A methionine, with its flexible, greasy side chain, sits in a loop at the heart of this site. It belongs to the target, a bacterial thioredoxin-like fold domain-containing protein, and the binder was an antibody Fv. The structures and outcomes here were computed, so experiments might tell a different story.

Target: MIKVTLIRPDGCGHCKAVKNTLEDMKAEYPDIVVEEVDMVTKEGQEMVQKYGIMSSPGILINDEFFSMGGATKDQLKEKFDSLK

Starting design: VH: EVQLVESGGGLVQPGGSLRLSCAASGFTFNFPFMHWVRQAPGKGLEWVASISLRNGRTSYADSVKGRFTISADTSKNTAYLQMNSLRAEDTAVYYCARPDGKNPFIFGLAYWGQGTLVTVSS VL: DIQMTQSPSSLSASVGDRVTITCRASQSIGYDLAWYQQKPGKAPKLLIYSATKLQSGVPSRFSGSRSGTDFTLTISSLQPEDFATYYCQQNYGGPWTFGQGTKVEIK

Predicted structure:
Amino acid sequence: MIKVTLIRPDGCGHCKAVKNTLEDMKAEYPDIVVEEVDMVTKEGQEMVQKYGIMSSPGILINDEFFSMGGATKDQLKEKFDSLK
Amino acid sequence: EVQLVESGGGLVQPGGSLRLSCAASGFTFNFPFMHWVRQAPGKGLEWVASISLRNGRTSYADSVKGRFTISADTSKNTAYLQMNSLRAEDTAVYYCARPDGKNPFIFGLAYWGQGTLVTVSS
Amino acid sequence: DIQMTQSPSSLSASVGDRVTITCRASQSIGYDLAWYQQKPGKAPKLLIYSATKLQSGVPSRFSGSRSGTDFTLTISSLQPEDFATYYCQQNYGGPWTFGQGTKVEIK
């Protein structure tokens, strides 16, 4: 299972782009699961502080910091391939 | 009372180096983000760098990547900006700033220091 | 990078006037926008955060609003102490960027 966590504000345009990319990638990586955490919640605020997130969205893969501010398909593919 | 105090500014030749400090005091929240924002004489505001004091993660403006390093000493509640390979266009007042509250995306930069002037000139 | 375009670059107004300053983001940033006031020789002062929320200690004549990617700072009745330069700033994503500023001169 590849768990992708998006830590984001409401109305996050970069999050839509990342989600669309992840949806397109499910053909090759069918076990992707996407979870969203709202930054204004207690959980979201704790994650922002824990992972040092300074750009929207914060992106975790299997509960480890991966990226912030977005991710390209190539970046995600490289990471997912390393998990196989 | 919350206070941010910058120090370390001065006159330096092009290619030189300078280290700025931002000491924070009076915070009742242990929220770990600090930021540097600069303003060239007669110009607008430019974000420079940010650091999480909790885990050391950093972020930089493209104009300073590879030349400036932000760091922190959490035991002193102090952030630093090491500025190397300085250029005339780095001449500015440098402010440190932080948000009010725990989430930097919600609260804007509520606290600012007085600024420290860096002049890069022959 | 997200560009923030302010208009006007400067304006003159009389005490008591309603003043409106606009900031446009080059892409959607939700409500992740702040407004700052800066007087000569001083650090910026936060006025509005989250596009519409008044910072503690800021007079209620200041307000902020959002319509899509257009953001507005309004001073409902300009006071002599409001002579300053005003900046918007997106804090949605790095690099965090400021508008170029709007200088408000009181006649």
């Amino acid at each position: 299972m590849i768990k992708v966590t998006l830590i984001r504000p409401d109305g996050c345009g970069h999050c839509k782009a990342v989600k669309n990319t992840l949806e397109d990638m499910k053909a090759e990586y069918p076990d992707i699961v996407v979870e969203e955490v709202d930054m204004v919640t207690k959980e979201g605020q704790e994650m922002v502080q824990k992972y040092g997130i300074m750009s929207s969205p914060g992106i975790l893969i299997n509960d480890e910091f991966f990226s912030m501010g977005g991710a390209t398909k190539d970046q995600l593919k490289e990471k997912f391939d390393s998990l196989k | 009372e919350v206070q941010l105090v910058e120090s370390g500014g001065g006159l330096v030749q092009p290619g030189g180096s300078l280290r700025l400090s931002c000491a924070a005091s009076g915070f009742t929240f242990n929220f770990p983000f600090m930021h540097w924002v600069r303003q060239a004489p007669g110009k607008g505001l430019e974000w420079v760098a940010s650091i999480s004091l909790r885990n050391g993660r950093t972020s930089y403006a493209d104009s300073v990547k590879g030349r400036f390093t932000i760091s922190a000493d959490t035991s002193k509640n102090t952030a630093y900006l090491q500025m190397n390979s300085l250029r005339a266009e780095d001449t500015a007042v440098y402010y440190c700033a932080r948000p009010d509250g725990k989430n930097p995306f919600i609260f804007g930069l509520a606290y600012w220091g007085q600024g420290t002037l860096v002049t890069v000139s022959s | 990078d997200i560009q923030m375009t302010q208009s006007p670059s400067s304006l003159s107004a009389s005490v008591g006037d309603r003043v409106t300053i606009t900031c446009r983001a080059s892409q959607s940033i939700g409500y992740d926008l702040a407004w700052y006031q800066q007087k000569p020789g001083k650090a910026p002062k936060l006025l509005i955060y989250s596009a519409t929320k008044l910072q503690s200690g800021v007079p209620s004549r200041f307000s902020g609003s959002r319509s899509g990617t257009d953001f507005t700072l309004t001073i409902s009745s300009l006071q002599p102490e409001d002579f300053a330069t005003y900046y918007c700033q997106q804090n949605y994503g790095g690099p965090w960027t400021f508008g170029q500023g709007t200088k408000v001169e009181i006649k």

Heavy- and light-chain residues carry the prefixes H: and L:, and target residues carry none. Numbering is sequential along each chain.

The methionine is M54. At the start, the heavy chain covered it, the helix from Q45 to Y51, and the strand residues F65 and M68. The light chain met S55, S56 and the region around H14. Each trial was compared with the current lead, initially the starting design.

## Trial 1: CDR-L3

L:G93→S added a small polar side chain where glycine had grazed S55 and S56. Predicted affinity fell. The serine brushed S55 and G69, and L:Y92 stopped packing on S56, small shifts that offered no clear explanation.

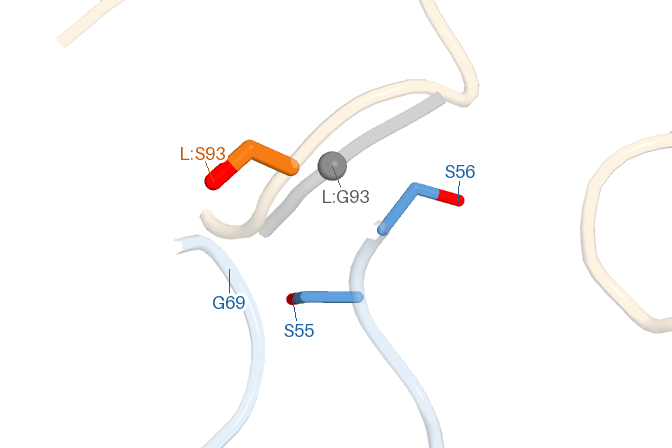
L:G93→S near target S55, S56 and G69, with the old residue gray, the new one orange and the target's residues blue. Dashes in these pictures mark polar contacts in a single prediction; the discussion ignores those that don't recur across predictions.

## Trial 2: All three heavy loops and CDR-L3

The mutations were H:N30→L + H:R57→D + H:P104→F + L:G94→T. H:R57 had hydrogen-bonded to the Y51 backbone and lain against M54, F65 and M68. H:N30 had grazed Q49, H:P104 had grazed I53, and the L:G94 backbone had bonded to S55.

By the model, this variant was far less likely to bind, and it could not be placed reliably. A short, acidic aspartate probably could not do the arginine's job, though any of the four changes may have contributed.

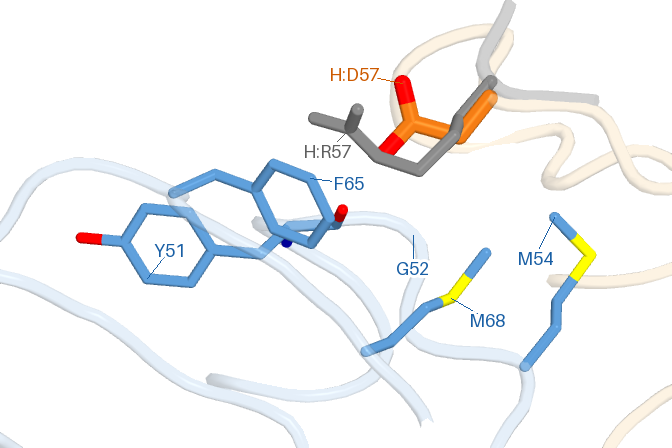
H:R57→D, overlaid on the earlier pose, beside target Y51, M54, F65 and M68.

## Trial 3: CDR-H2 and CDR-H3

Next came H:S52→L + H:N55→S + H:F105→R. The serine had lightly touched Q49, G52 and M54, the asparagine had bonded to the K50 and Y51 backbones, and the phenylalanine had rested on M39, I53, M54 and S55.

Predicted affinity fell sharply, and no trustworthy pose emerged. A charge among greasy residues was one possible cause, and crowding by the leucine another.

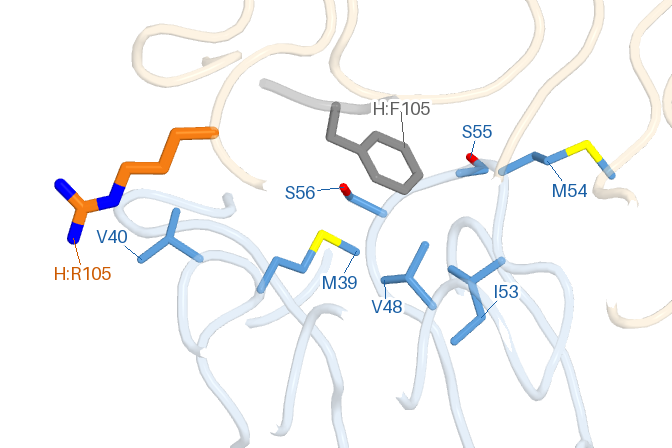
H:F105→R, overlaid on the earlier pose, among target M39, I53, M54 and S55.

## Trial 4: H:57, H:102 and H:105

H:R57→V + H:K102→Q + H:F105→H replaced the arginine spanning Y51 to M68, a lysine skimming Q45 and Q49, and the phenylalanine on M39 and M54. The model judged binding less likely and left the pose uncertain. Valine lacks arginine's reach and histidine is more polar than phenylalanine, so either might have mattered.

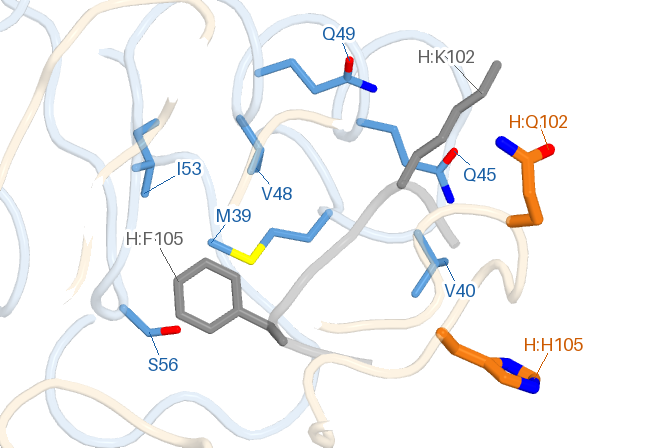
H:F105→H and H:K102→Q, overlaid on the earlier pose, near target M39, Q45, Q49 and I53.

## Trial 5: CDR-L1

L:D32→M replaced an aspartate that only just reached P9. Predicted affinity rose, and the variant became the current lead. The methionine packed on P9. A proline ring offers a carboxylate nothing to bond with, so a nonpolar neighbour probably suited it better.

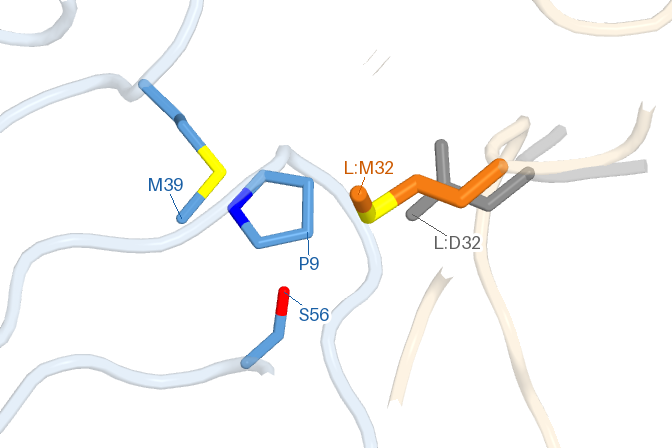
L:D32→M beside target P9, M39 and S56.

## Trial 6: CDR-H2 and CDR-L1

This trial combined H:N55→T + L:S28→T + L:G30→A. The asparagine and serine had bonded to the backbones of K50 and G11 respectively, while the glycine had grazed D10.

The model found binding more likely, and all three were carried forward. H:T55 packed on Y51 and L:A30 on P9, while L:T28 merely brushed G11 and G13. CDR-H3 also gained packing on Q45 and V48. The added nonpolar contact may have outweighed the lost hydrogen bonds.

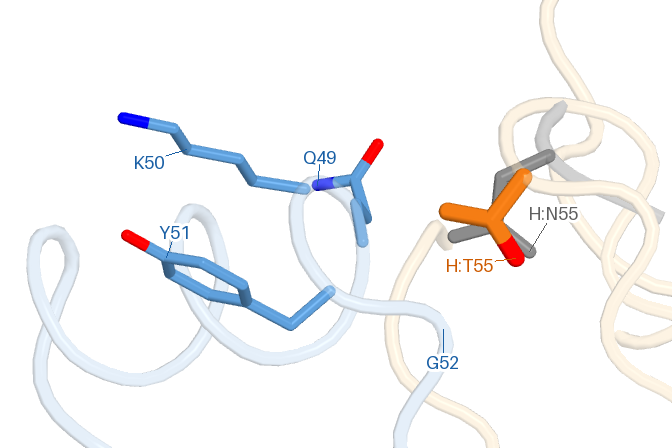
H:N55→T beside target Q49, K50, Y51 and G52.

## Trial 7: L:94

L:G94→T was tested alone, at a glycine whose backbone bonded to S55. Predicted affinity held about level, so the current lead stayed. Threonine kept that bond and added packing and a backbone bond with M54, but L:Y92 traded a bond to G13 for one to S56. Extra contacts did not guarantee a gain.

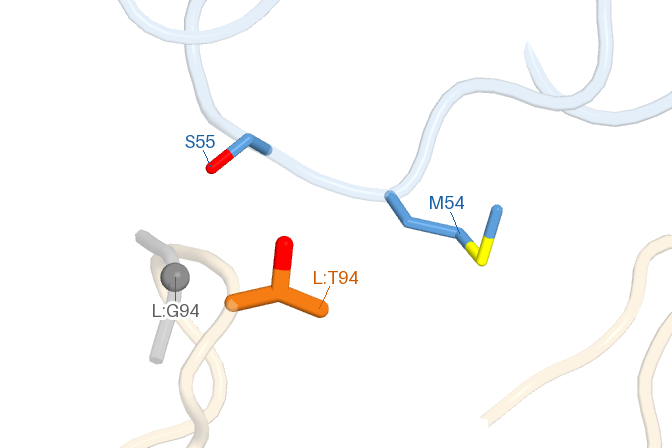
L:G94→T next to target M54 and S55.

## Trial 8: CDR-H3 and two light loops

The set was H:G101→L + H:P104→G + L:T28→S + L:G93→L. H:G101 had no steady contact. The others had made only glancing ones: H:P104 with V48 and I53, L:T28 with G11 and G13, and L:G93 with S55 and S56.

Predicted affinity rose, making this the current lead, with serine restored at L:28. L:L93 packed on G69, L:M32 reached M39, and L:Y92 gained a bond to H14. H:L101, H:G104 and L:S28 hardly met the target, and H:K102 and H:N103 lost contacts. Leucine may have covered the bare surface at G69, or CDR-H3 may have settled differently; the trial could not separate these.

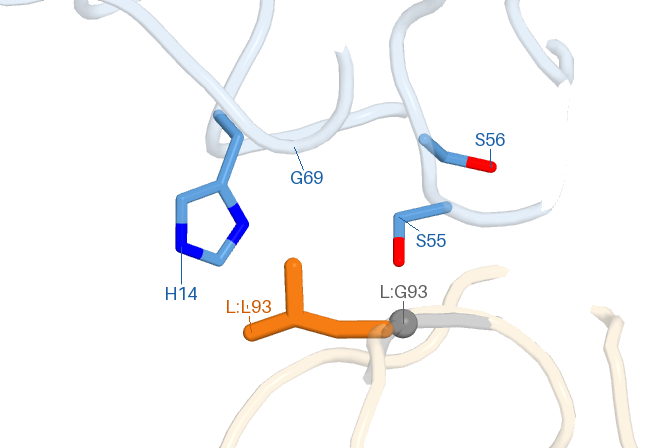
L:G93→L near target H14, S55, S56 and G69.

## Trial 9: H:57

H:R57→A trimmed the side chain that bonded to the Y51 backbone and packed on M54, F65 and M68. The variant was less likely to bind, by the model. Alanine only grazed G52 and M54. This single change suggested that the arginine's long stem and hydrogen-bonding tip were useful, consistent with trials 2 and 4.

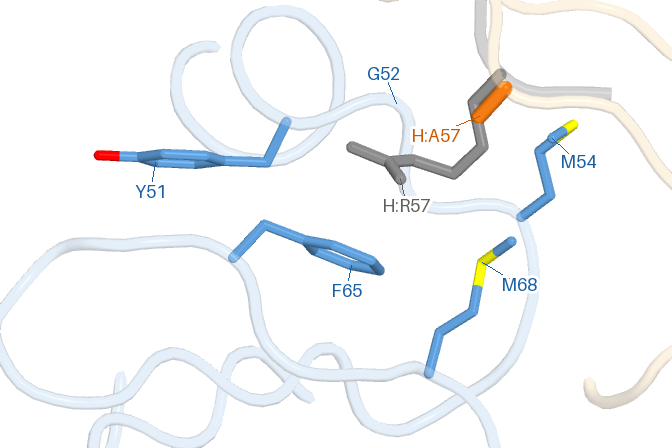
H:R57→A facing target Y51, M54, F65 and M68.

## Trial 10: CDR-H1 and CDR-H2

H:F31→L + H:F33→L + H:R54→F + H:R57→K altered both loops. H:F31 had grazed Q49 and H:R54 had packed on it. H:F33 had covered V48, Q49, G52 and M54, and H:R57 had held its usual contacts.

Predicted affinity fell steeply. H:L31 made no steady contact, H:L33 kept only M54, and H:F54 lay on K50 and Y51. H:K57 kept only F65, without the Y51 bond. Thinner coverage around M54 probably contributed, and retaining the positive charge did not preserve the arginine's contacts.

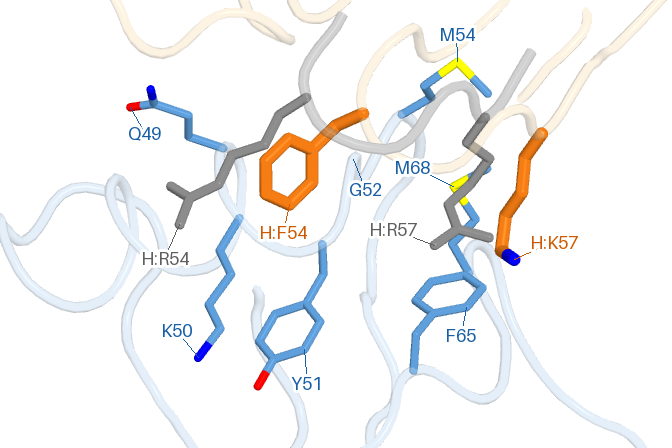
H:R57→K and H:R54→F near target K50, Y51, M54 and F65.

## Trial 11: CDR-H3 and CDR-L1

In H:F105→L + L:S28→N, the phenylalanine being replaced no longer had a steady contact, and the serine only skimmed G11. The predicted chance of binding was essentially unchanged, and neither mutation was kept. H:L105 packed on V48 and Q49 and bonded to Q45 through its backbone, while L:N28 bonded to the G11 backbone. The loss of L:Y92's bond to H14 may have offset these gains.

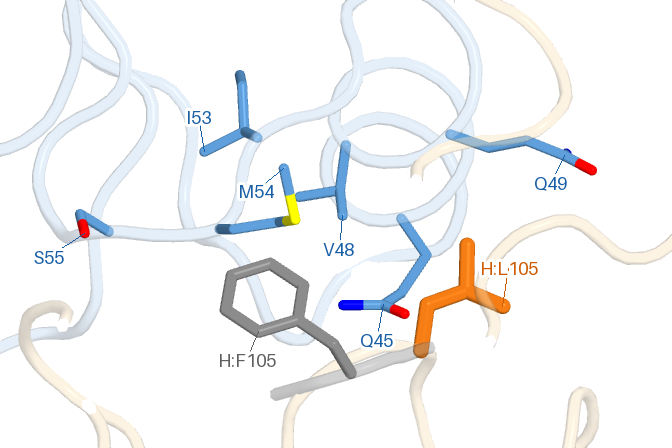
H:F105→L beside target Q45, V48 and Q49.

## Trial 12: Heavy loops by the helix

The mutations were H:R54→L + H:T55→R + H:T58→I + H:N103→Y. H:R54 had packed on Q49, H:T55 had packed on Y51, H:T58 had grazed M54, and H:N103 had lacked a steady partner.

The model rated binding less likely. H:L54 moved to K50, and H:R55 kept Y51 while bonding to the K50 backbone. H:I58 and H:Y103 only brushed M54 and Q45 respectively. H:S59 lost M54 and L:Y92 lost its H14 bond, but no single cause stood out.

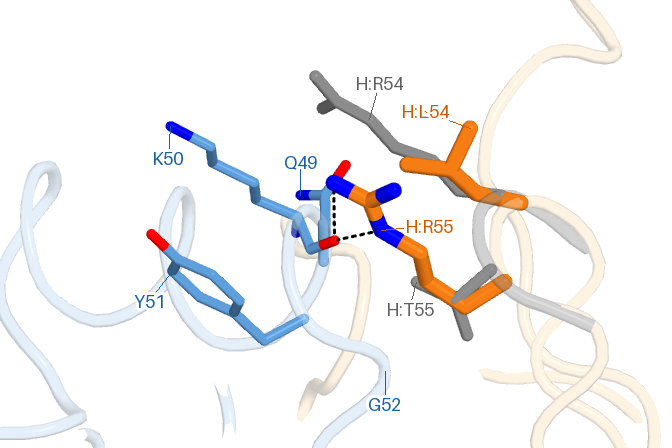
H:T55→R and H:R54→L beside target Q49, K50 and Y51.

## Trial 13: H:31 and H:54

H:F31→N + H:R54→Y changed one residue that skimmed Q49 and another that packed on it. Predicted affinity scarcely moved, and the current lead stood. H:N31 made no steady contact, while H:Y54 took over the packing on Q49. Neither original side chain appeared essential.

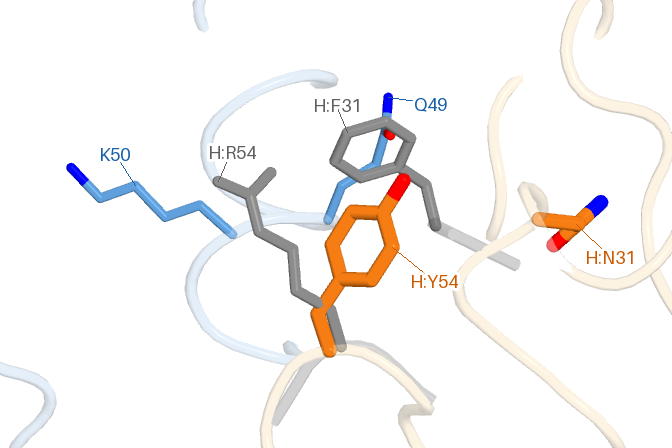
H:R54→Y and H:F31→N near target Q49 and K50.

## Trial 14: CDR-H2, CDR-L1 and CDR-L3

Before H:S50→N + L:Y31→P + L:L93→R, the serine had grazed M54, the tyrosine had packed on P9 and V40, and the leucine had rested on G69.

The result was a fall in predicted affinity. H:N50 packed on M54, though H:S59 lost it. L:R93 bonded to H14 and the G69 backbone and packed on both and on S55, but L:P31 only brushed P9 and D10. Losing the tyrosine's broad ring, or partly burying a charge, may have outweighed the new bonds.

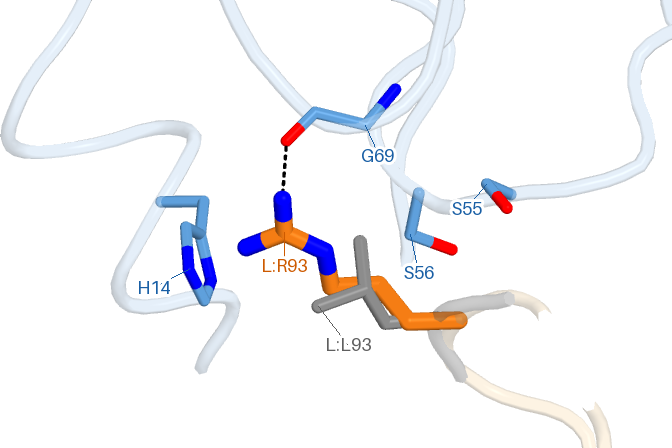
L:L93→R among target H14, S55, S56 and G69.

## Trial 15: L:92 and L:94

L:Y92→A + L:G94→T changed both neighbours of L:L93. The tyrosine had packed on P9, C12, H14 and S56 and hydrogen-bonded to G13, H14 and S56. The glycine had offered its backbone bond to S55.

Predicted affinity rose, and the pair entered the current lead. L:A92 retained only the backbone bonds to S56. L:T94 packed on M54 and S55 and added a side-chain bond to S55, while L:S28 gained bonds to the G11 and G13 backbones. Threonine alone had been neutral in an earlier background, so removing the bulky ring may have let both light loops settle better.

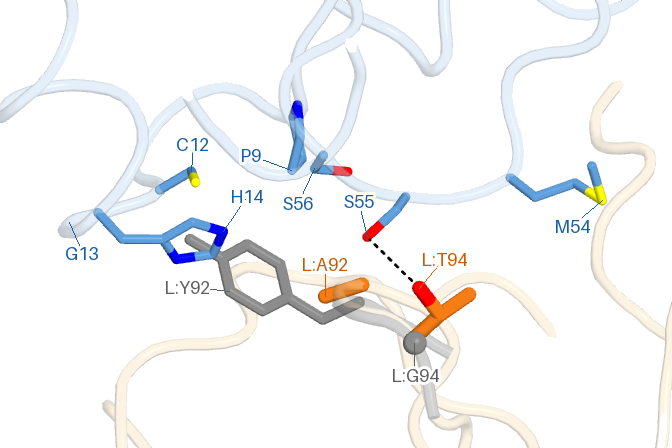
L:Y92→A and L:G94→T near target C12, H14, M54, S55 and S56.

## Trial 16: H:54, H:106 and L:93

H:R54→P + H:I106→V + L:L93→F replaced an arginine grazing Q49 and K50, an isoleucine on V48 and Q49, and a leucine on H14 and G69. By the model, binding was about equally likely, so none was kept.

H:P54 skimmed Q49, and H:V106 lost V48 but kept Q49 and its backbone bond to Q45. L:F93 packed on C12, H14 and S56, while L:S28 lost its G13 bond. Gains and losses seemingly balanced.

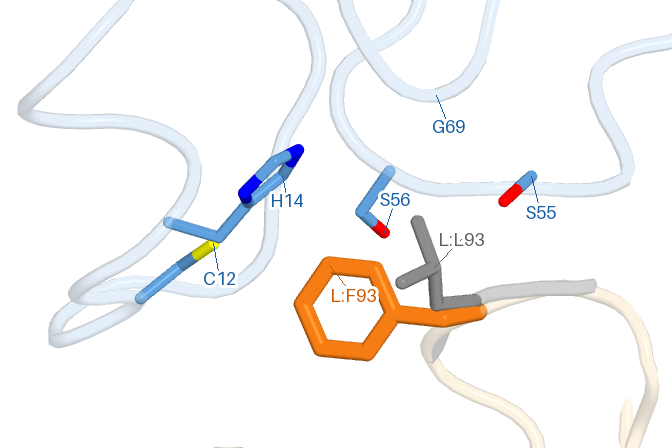
L:L93→F near target C12, H14, S56 and G69.

## What this target wants

The best design came from trial 15. Its predicted affinity was far above that of the start, and its interface was modelled with confidence.

Final design: VH: EVQLVESGGGLVQPGGSLRLSCAASGFTFNFPFMHWVRQAPGKGLEWVASISLRTGRTSYADSVKGRFTISADTSKNTAYLQMNSLRAEDTAVYYCARPDLKNGFIFGLAYWGQGTLVTVSS VL: DIQMTQSPSSLSASVGDRVTITCRASQSIAYMLAWYQQKPGKAPKLLIYSATKLQSGVPSRFSGSRSGTDFTLTISSLQPEDFATYYCQQNALTPWTFGQGTKVEIK

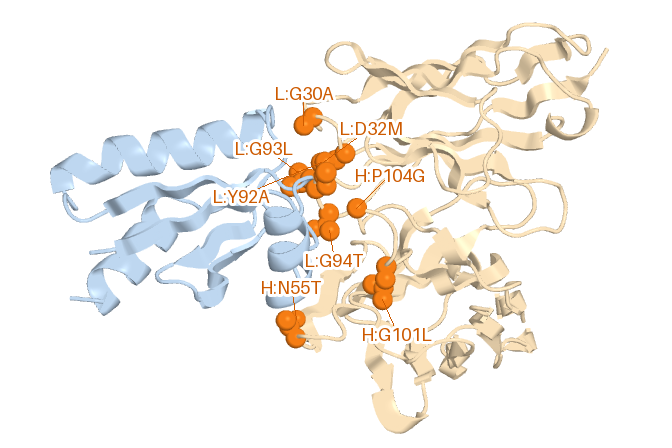
The final complex, with the target pale blue, the binder pale orange and the side chains that differ from the start as orange spheres.

The predictions favored enclosing M54 with the aromatic rings of H:F33, H:F107 and L:W96. Beside them, arginine at H:57 bonded to the Y51 backbone and reached F65 and M68, and every variant replacing it fared worse. Along the helix, H:T55, H:F105 and H:I106 supplied uncharged packing, while H:31 and H:54 appeared tolerant.

Around P9 and M39, the predictions favored nonpolar surface, most clearly methionine at L:32, accompanied by L:A30 and the ring of L:Y31. In CDR-L3 they favored a combination: a small residue at L:92 with its backbone bonded to S56, a hydrophobic one at L:93 against H14, and threonine at L:94 on M54 and S55.

The changes to avoid, by the model, were shortening H:R57, placing aspartate against P9 and putting serine at L:93. Evidence from grouped mutations also argued, less firmly, against shrinking H:F33 or L:Y31 and against polar or charged residues at H:105.